# Reading the interface between a minibinder and an OsmC family peroxiredoxin

The target is an OsmC family peroxiredoxin from Chloroflexota, or possibly one domain of it: MLAVWTGDWSTMVRLIGGFMSEKVVLRQKSNFDTELWATDPEDAQAQELKPVEHVFALSPYGMLLASLAGCTAVLLTTYARNHQIGLEEVELRLQFDRDFAKDCEHCEEIGDLKEIIAEEIVFKGNLTPEQRKKLLAISRHCPIHRMVSEGIEVRSRVVDA

The starting design is a minibinder of 79 residues: GLSRRERLLFFIFVTLLQIELGPEVAEKFAKKLAEIDDDDFTDEKVDKAFEDGFDDVMKDPDLAKKAKEFYKKFVKAFS

Co-folded model of the target and the binder:
Amino acid sequence: MLAVWTGDWSTMVRLIGGFMSEKVVLRQKSNFDTELWATDPEDAQAQELKPVEHVFALSPYGMLLASLAGCTAVLLTTYARNHQIGLEEVELRLQFDRDFAKDCEHCEEIGDLKEIIAEEIVFKGNLTPEQRKKLLAISRHCPIHRMVSEGIEVRSRVVDA
Amino acid sequence: GLSRRERLLFFIFVTLLQIELGPEVAEKFAKKLAEIDDDDFTDEKVDKAFEDGFDDVMKDPDLAKKAKEFYKKFVKAFS
Repeated sequence: MLAVWTGDWSTMVRLIGGFMSEKVVLRQKSNFDTELWATDPEDAQAQELKPVEHVFALSPYGMLLASLAGCTAVLLTTYARNHQIGLEEVELRLQFDRDFAKDCEHCEEIGDLKEIIAEEIVFKGNLTPEQRKKLLAISRHCPIHRMVSEGIEVRSRVVDA
Repeated sequence: GLSRRERLLFFIFVTLLQIELGPEVAEKFAKKLAEIDDDDFTDEKVDKAFEDGFDDVMKDPDLAKKAKEFYKKFVKAFS
């Protein structure tokens, strides 16, 4: 994306600051057949999902999202099979996003915006509301989900040369 | 043992591997995950299941060869 100067720095930052990475969609059937789809990583306004035949076609951020999706999918598909839950396919839609304050009139600093990974899960099949709730709870056991959510501690100190 | 970062990279690697190589690899993980009792479903048991599933992938000569080829690409992409 070429930088476009409009004479208003705050407007320019808002126009370009929303794009984080491609959106990734993973679909896994009960037999573990898996399809991967993504938007164009270089087009912030791309809506079209295109098939991804090899994971290395994704950006590094897209690969992270795909790994989270795949980890969640295999965990859910396996759990459903082992507990006779009628899950025919799980679809995971993932993207980096920002958590805006309720009143954007007070969003004066970039520090007021938190980066998140938005994960939308679609269960296709014959599932009760309780089964859907249980599968959601199980999804949090994915190691990638856990480790990304927990972060890594940074410890800093000043030293003499 | 492995640091948190190294463990995260491992889980990213094995998960991308199962996406790339398909259901036969996914079934190796599923077999180990299915051994976890519902009343003892913990983070540690899930982590172990992925580790043990990957060990089973590497015990299969054909899958191990594909996993080693994938590993070379993975290192290049994340280097």

The binder has four helices. Helix 1 lies across target A66, S67 and G70 and reaches a nonpolar patch at target P143, I144 and M147. Helix 2 runs from target F32 to N82, helix 3 meets target H141 and R146, and helix 4 covers target F56.

All structures and binding outcomes here are computed, with no experiment behind them. Each mutant is made from the best design so far, called the template, and compared with it.

## Helix 1 and the patch around target P143

The first mutant combines R4→L, F11→W and A26→G. In the template, binder R4 forms a salt bridge with target E150, F11 rests on target P143, I144 and M147, and A26 touches target F32. Against the target, these mutations make for a far worse predicted binder. No reliable pose emerges, so a lost charge pair, an oversized ring and a helix loosened by glycine all remain possible causes.

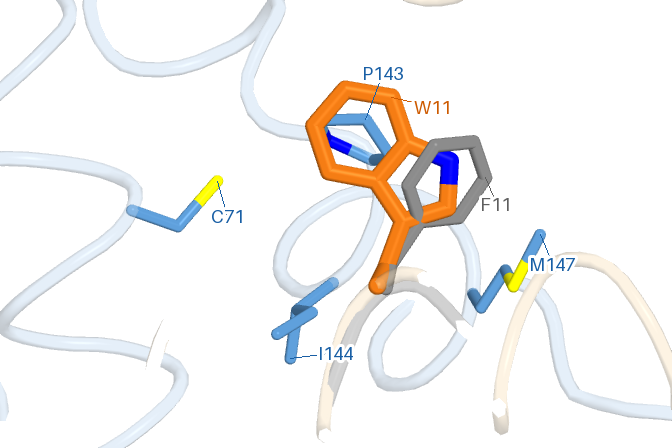
Binder F11→W, with the old side chain in gray, the new one in orange, and target C71, P143, I144 and M147 in blue. Throughout, dashed lines are the polar contacts of just the one model drawn; the text goes by what most predictions agree on, which may be fewer bonds.

Next come R5→L, at a position with no steady target contact, and F11→L, on the nonpolar patch. Following these mutations, predicted binding is reduced. Binder L5 reaches target I152, and L11 keeps the phenylalanine's partners. Leucine may cover the patch less fully than a flat ring, though R5→L could also be responsible.

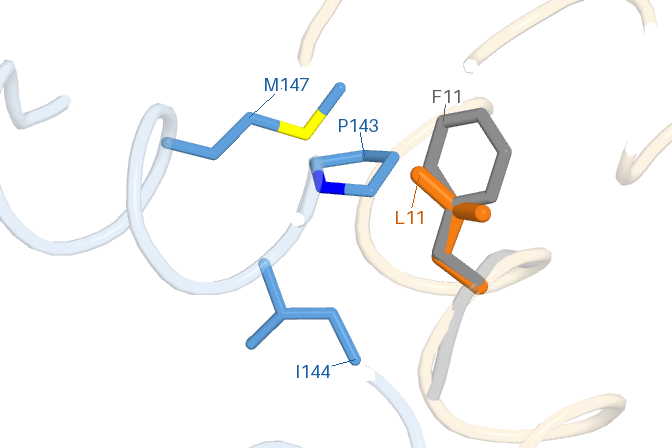
Binder F11→L beside target P143, I144 and M147.

F11→L returns with L16→E, which replaces a leucine lying against target V55, M63, A66 and S67. By the model's reckoning, this mutant is a much weaker binder than the template. Binder E16 touches target H54 and V55, hydrogen-bonding to the latter's backbone, but leaves the other partners. Binder L11 loses target M147, while I12 and T15 lose target S67. A charge in this largely nonpolar site probably displaces helix 1.

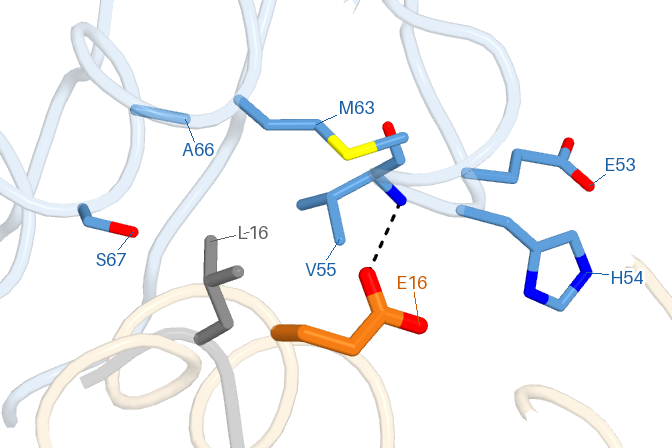
Binder L16→E among target H54, V55, M63, A66 and S67.

R4→V and D43→E alter the partner of target E150 and an aspartate that hydrogen-bonds to target H141 and pairs with R146. Compared with the template, they produce looser modelled binding. Binder V4 only grazes target M147. E43 keeps its salt bridge but loses the hydrogen bond, and binder F41 leaves target L75. Glutamate may be too long to serve both partners, although the missing arginine could matter as much.

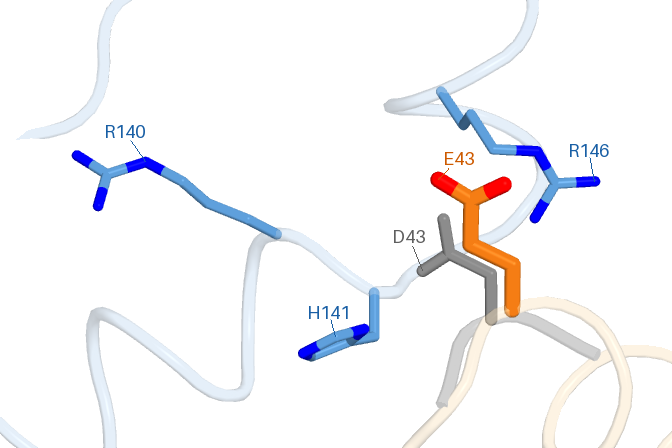
Binder D43→E near target R140, H141 and R146.

Another mutant joins F11→L to I19→A and E20→I. Binder I19 nestles against target L26, V55, A66 and G70, while E20 hydrogen-bonds to target H54 and the V55 backbone. Of the two designs, the better predicted binder is the template, by far. The mutant cannot be placed with confidence. Plausibly, alanine leaves a cavity and isoleucine strands the target's hydrogen-bond donors.

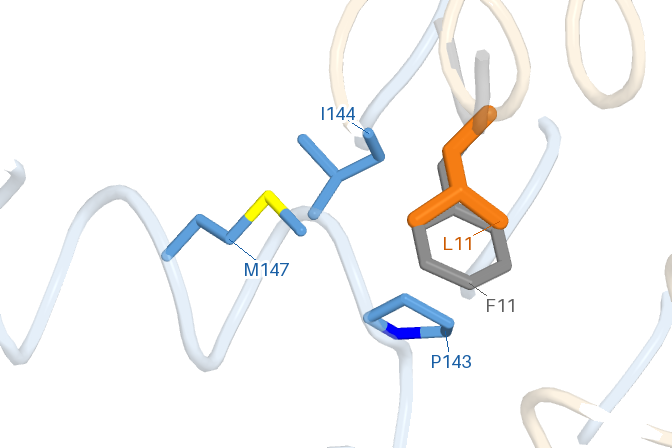
Binder F11→L with target P143, I144 and M147.

## Helices 2 and 3, around target L75 and T78

L33→F and V46→A change neighbors of target L75: binder L33 also touches target T78, and V46 also touches target H141 and P143. If both are made, binding is expected to be much poorer. Binder F33 keeps the same partners, but A46 merely brushes target H141, and D47 loses target P143. The likelier cost is the space that alanine leaves unfilled beneath helix 3.

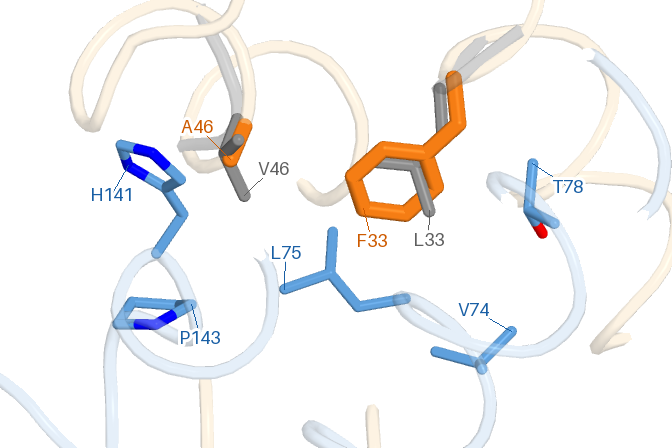
Binder L33→F and V46→A with target V74, L75, T78, H141 and P143.

V46→Q revisits that valine, together with F74→Y at a binder ring that leans on target F56. The pair makes for a far worse binder in the prediction. With no dependable pose, contacts cannot explain why. Since both alanine and glutamine appear in large losses, binder position 46 may need a compact nonpolar branch, though neither is tested alone.

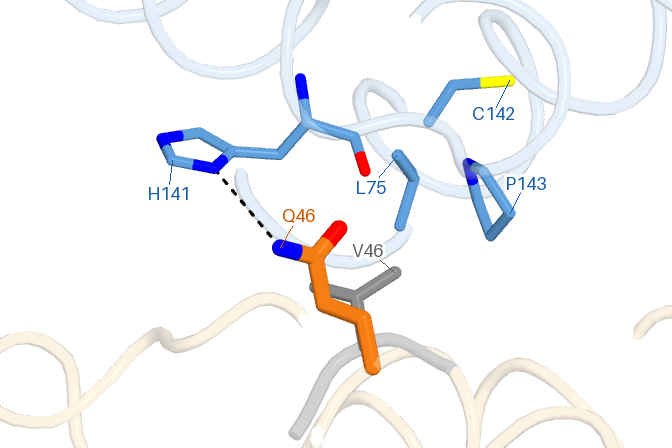
Binder V46→Q beside target L75, H141, C142 and P143.

The next pair is E27→M and L33→Q. Binder E27 touches target F32 and forms a salt bridge with target R81, while L33 lies on target L75 and T78. Following these mutations, computed binding is essentially unaltered, and the template stays. Binder M27 keeps only target F32, and Q33 keeps its partners while adding a hydrogen bond to target T78. That bond, with a new one from binder R4 to the target G151 backbone, may offset the lost salt bridge.

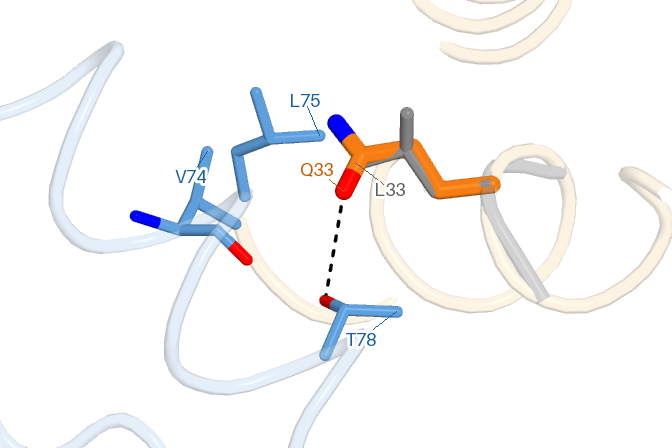
Binder L33→Q against target V74, L75 and T78.

R4→I, again at the partner of target E150, comes with A30→K, where alanine sits against target F32 and T78. The model rates this mutant a much weaker binder than the template. Binder I4 trades the salt bridge for contact with target I152. K30 loses target T78 and approaches target R81, while binder I19 loses target G70. Repulsion between the positive charges probably compounds the loss of the salt bridge.

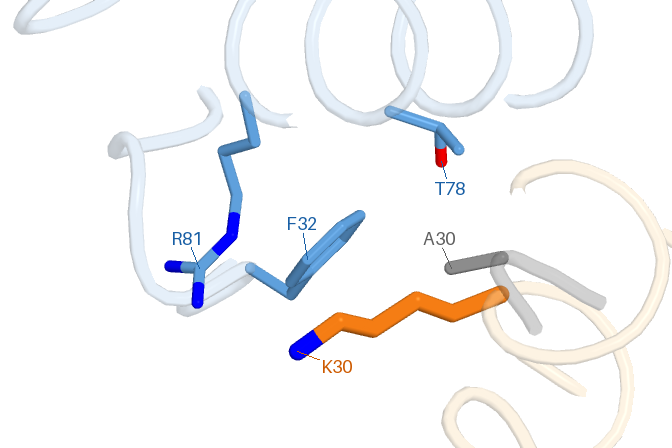
Binder A30→K near target F32, T78 and R81.

## The central surface, from target L64 to V74

I12→S, I19→Q and F41→V arrive together. Binder I12 touches target L64 and S67, I19 sits by target L26 and V55, and F41 reaches from a loop to target L75, Y79, I138 and H141. Between template and mutant, the prediction strongly prefers the template. No trustworthy complex forms, perhaps because nonpolar surface is removed from several sites at once.

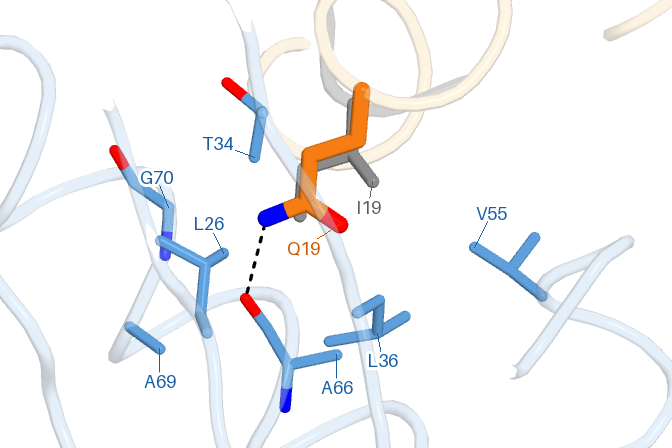
Binder I19→Q among target L26, L36, V55, A66 and G70.

Next are I12→M, Q18→M and A34→S. Binder I12 lies on target L64 and S67, Q18 hydrogen-bonds to the target G70 backbone, and the A34 backbone bonds to target N82. With these made, binding is expected to be better, and this mutant becomes the template. Binder M12 and S34 keep the earlier contacts. M18 gives up the hydrogen bond to lie against target G70 and V74, and binder L33 now reaches that valine too. Added nonpolar burial there is a plausible reason, but no mutation is isolated.

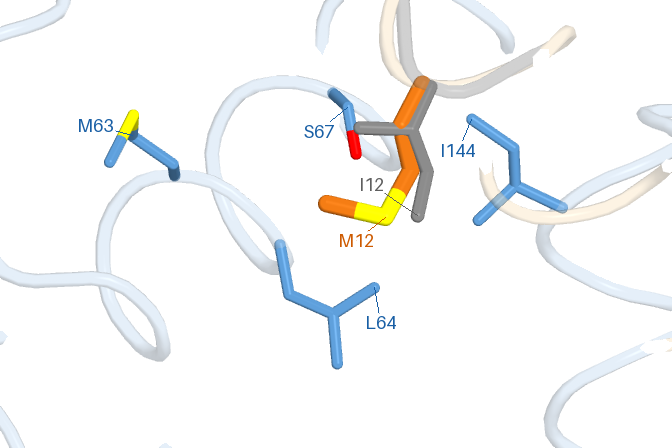
Binder I12→M beside target M63, L64, S67 and I144.

M12→Q and E20→W replace the methionine on target L64 and S67 and the glutamate bonded to target H54 and V55. Relative to the new template, they produce much looser predicted binding. Binder Q12 keeps only target S67, and W20 touches target H54 without either hydrogen bond. Binder L16 and I19 also lose some packing. The likely mismatch is a polar group facing a leucine, and a bulky ring where an acceptor fits.

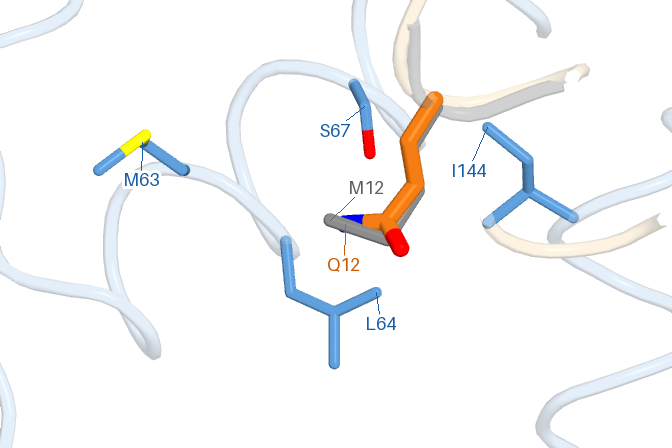
Binder M12→Q with target M63, L64, S67 and I144.

M12→Y changes the same methionine, alongside P23→Y and D38→V. Binder P23 touches target F32 and D33, while D38 hydrogen-bonds to target Y79, touches H83 and pairs with K134. After these mutations, modelled binding is sharply reduced. The pose is too uncertain to read, but the tyrosines may crowd the interface, and valine cannot replace aspartate's polar bonds.

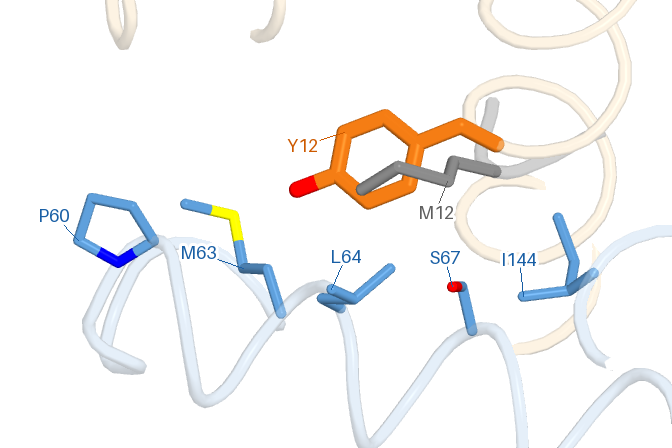
Binder M12→Y near target P60, M63, L64, S67 and I144.

## The flanks, near target F56 and F32

R7→M and A77→V alter binder residues touching target M147 and F56, respectively. By the model's estimate, this mutant is a stronger binder than the template, and both mutations are carried forward. Binder M7 stays on target M147. V77 adds target P60 and M63 to its contacts, and binder F78 also gains target P60. Valine seems to fill spare nonpolar space, though methionine against methionine may contribute as well.

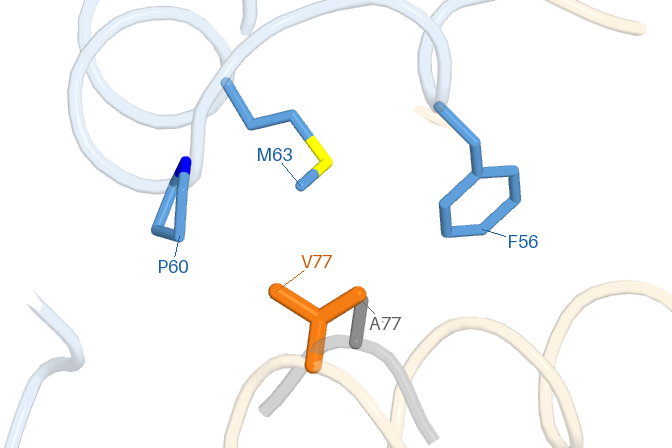
Binder A77→V against target F56, P60 and M63.

T15→Y, E20→Y and P23→Y follow. Binder T15 sits against target S67, G70 and C71, E20 bonds to target H54 and V55, and P23 meets target F32 and D33. Of template and mutant, the template is by far the better predicted binder. The mutant finds no convincing pose. Threonine's small neighbors suggest a close approach with little room for a ring, though either other tyrosine could also be costly.

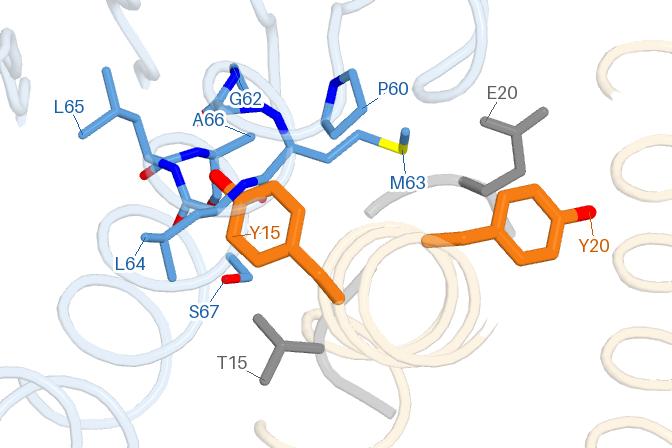
Binder T15→Y and E20→Y, overlaid on the template's pose, with target P60 through S67.

E27→K reverses the charge facing target R81, and F74→W enlarges the ring on target F56. If both are made, binding is predicted to be poorer. Binder K27 keeps target F32 but loses the salt bridge. W74 stays on target F56, while binder V77 and F78 lose target P60. The E27→M mutant tolerates losing that bridge, so the cost here may come from the positive charge or from tryptophan shifting helix 4.

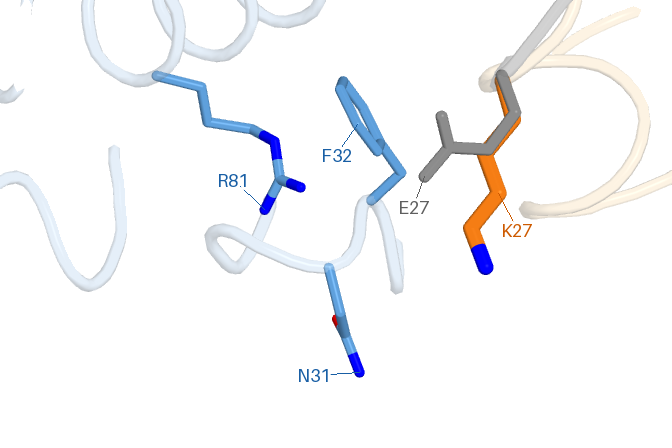
Binder E27→K beside target N31, F32 and R81.

## The whole interface

The best design carries R7→M, I12→M, Q18→M, A34→S and A77→V, and is predicted to bind far better than the start: GLSRREMLLFFMFVTLLMIELGPEVAEKFAKKLSEIDDDDFTDEKVDKAFEDGFDDVMKDPDLAKKAKEFYKKFVKVFS

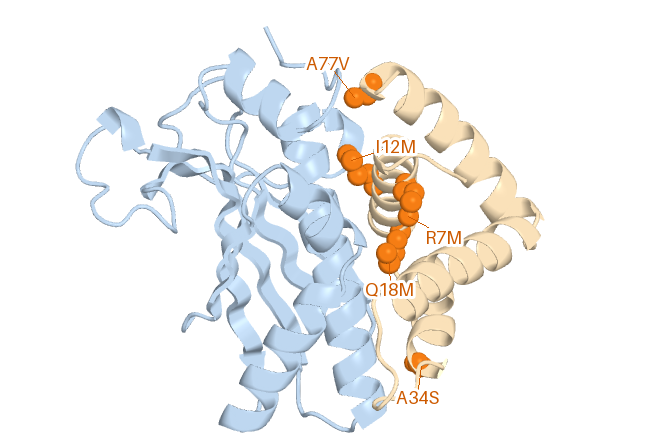
The final complex, with the target in pale blue, the binder in pale orange, and side chains that differ from the start as orange spheres.

The predictions favor a broad nonpolar face on helix 1, although mutations tested in groups make each preference an inference. That face has phenylalanine at binder position 11, methionines at 7, 12 and 18, a small residue at 15, and aliphatic side chains at 16 and 19. Binder F41 and V46 extend the packing around target L75, and V77 extends it toward target P60.

Around this core, the predictions favor keeping binder R4 with target E150, E20 with target H54 and the V55 backbone, D38 with target Y79, and D43 with target H141 and R146. Binder positions 27 and 33 allow some latitude. The predictions disfavor polar or charged replacements at binder positions 12, 16, 19 and 46, smaller side chains at 11, 19, 41 and 46, large rings at 12, 15, 20 and 23, and lysine near target R81.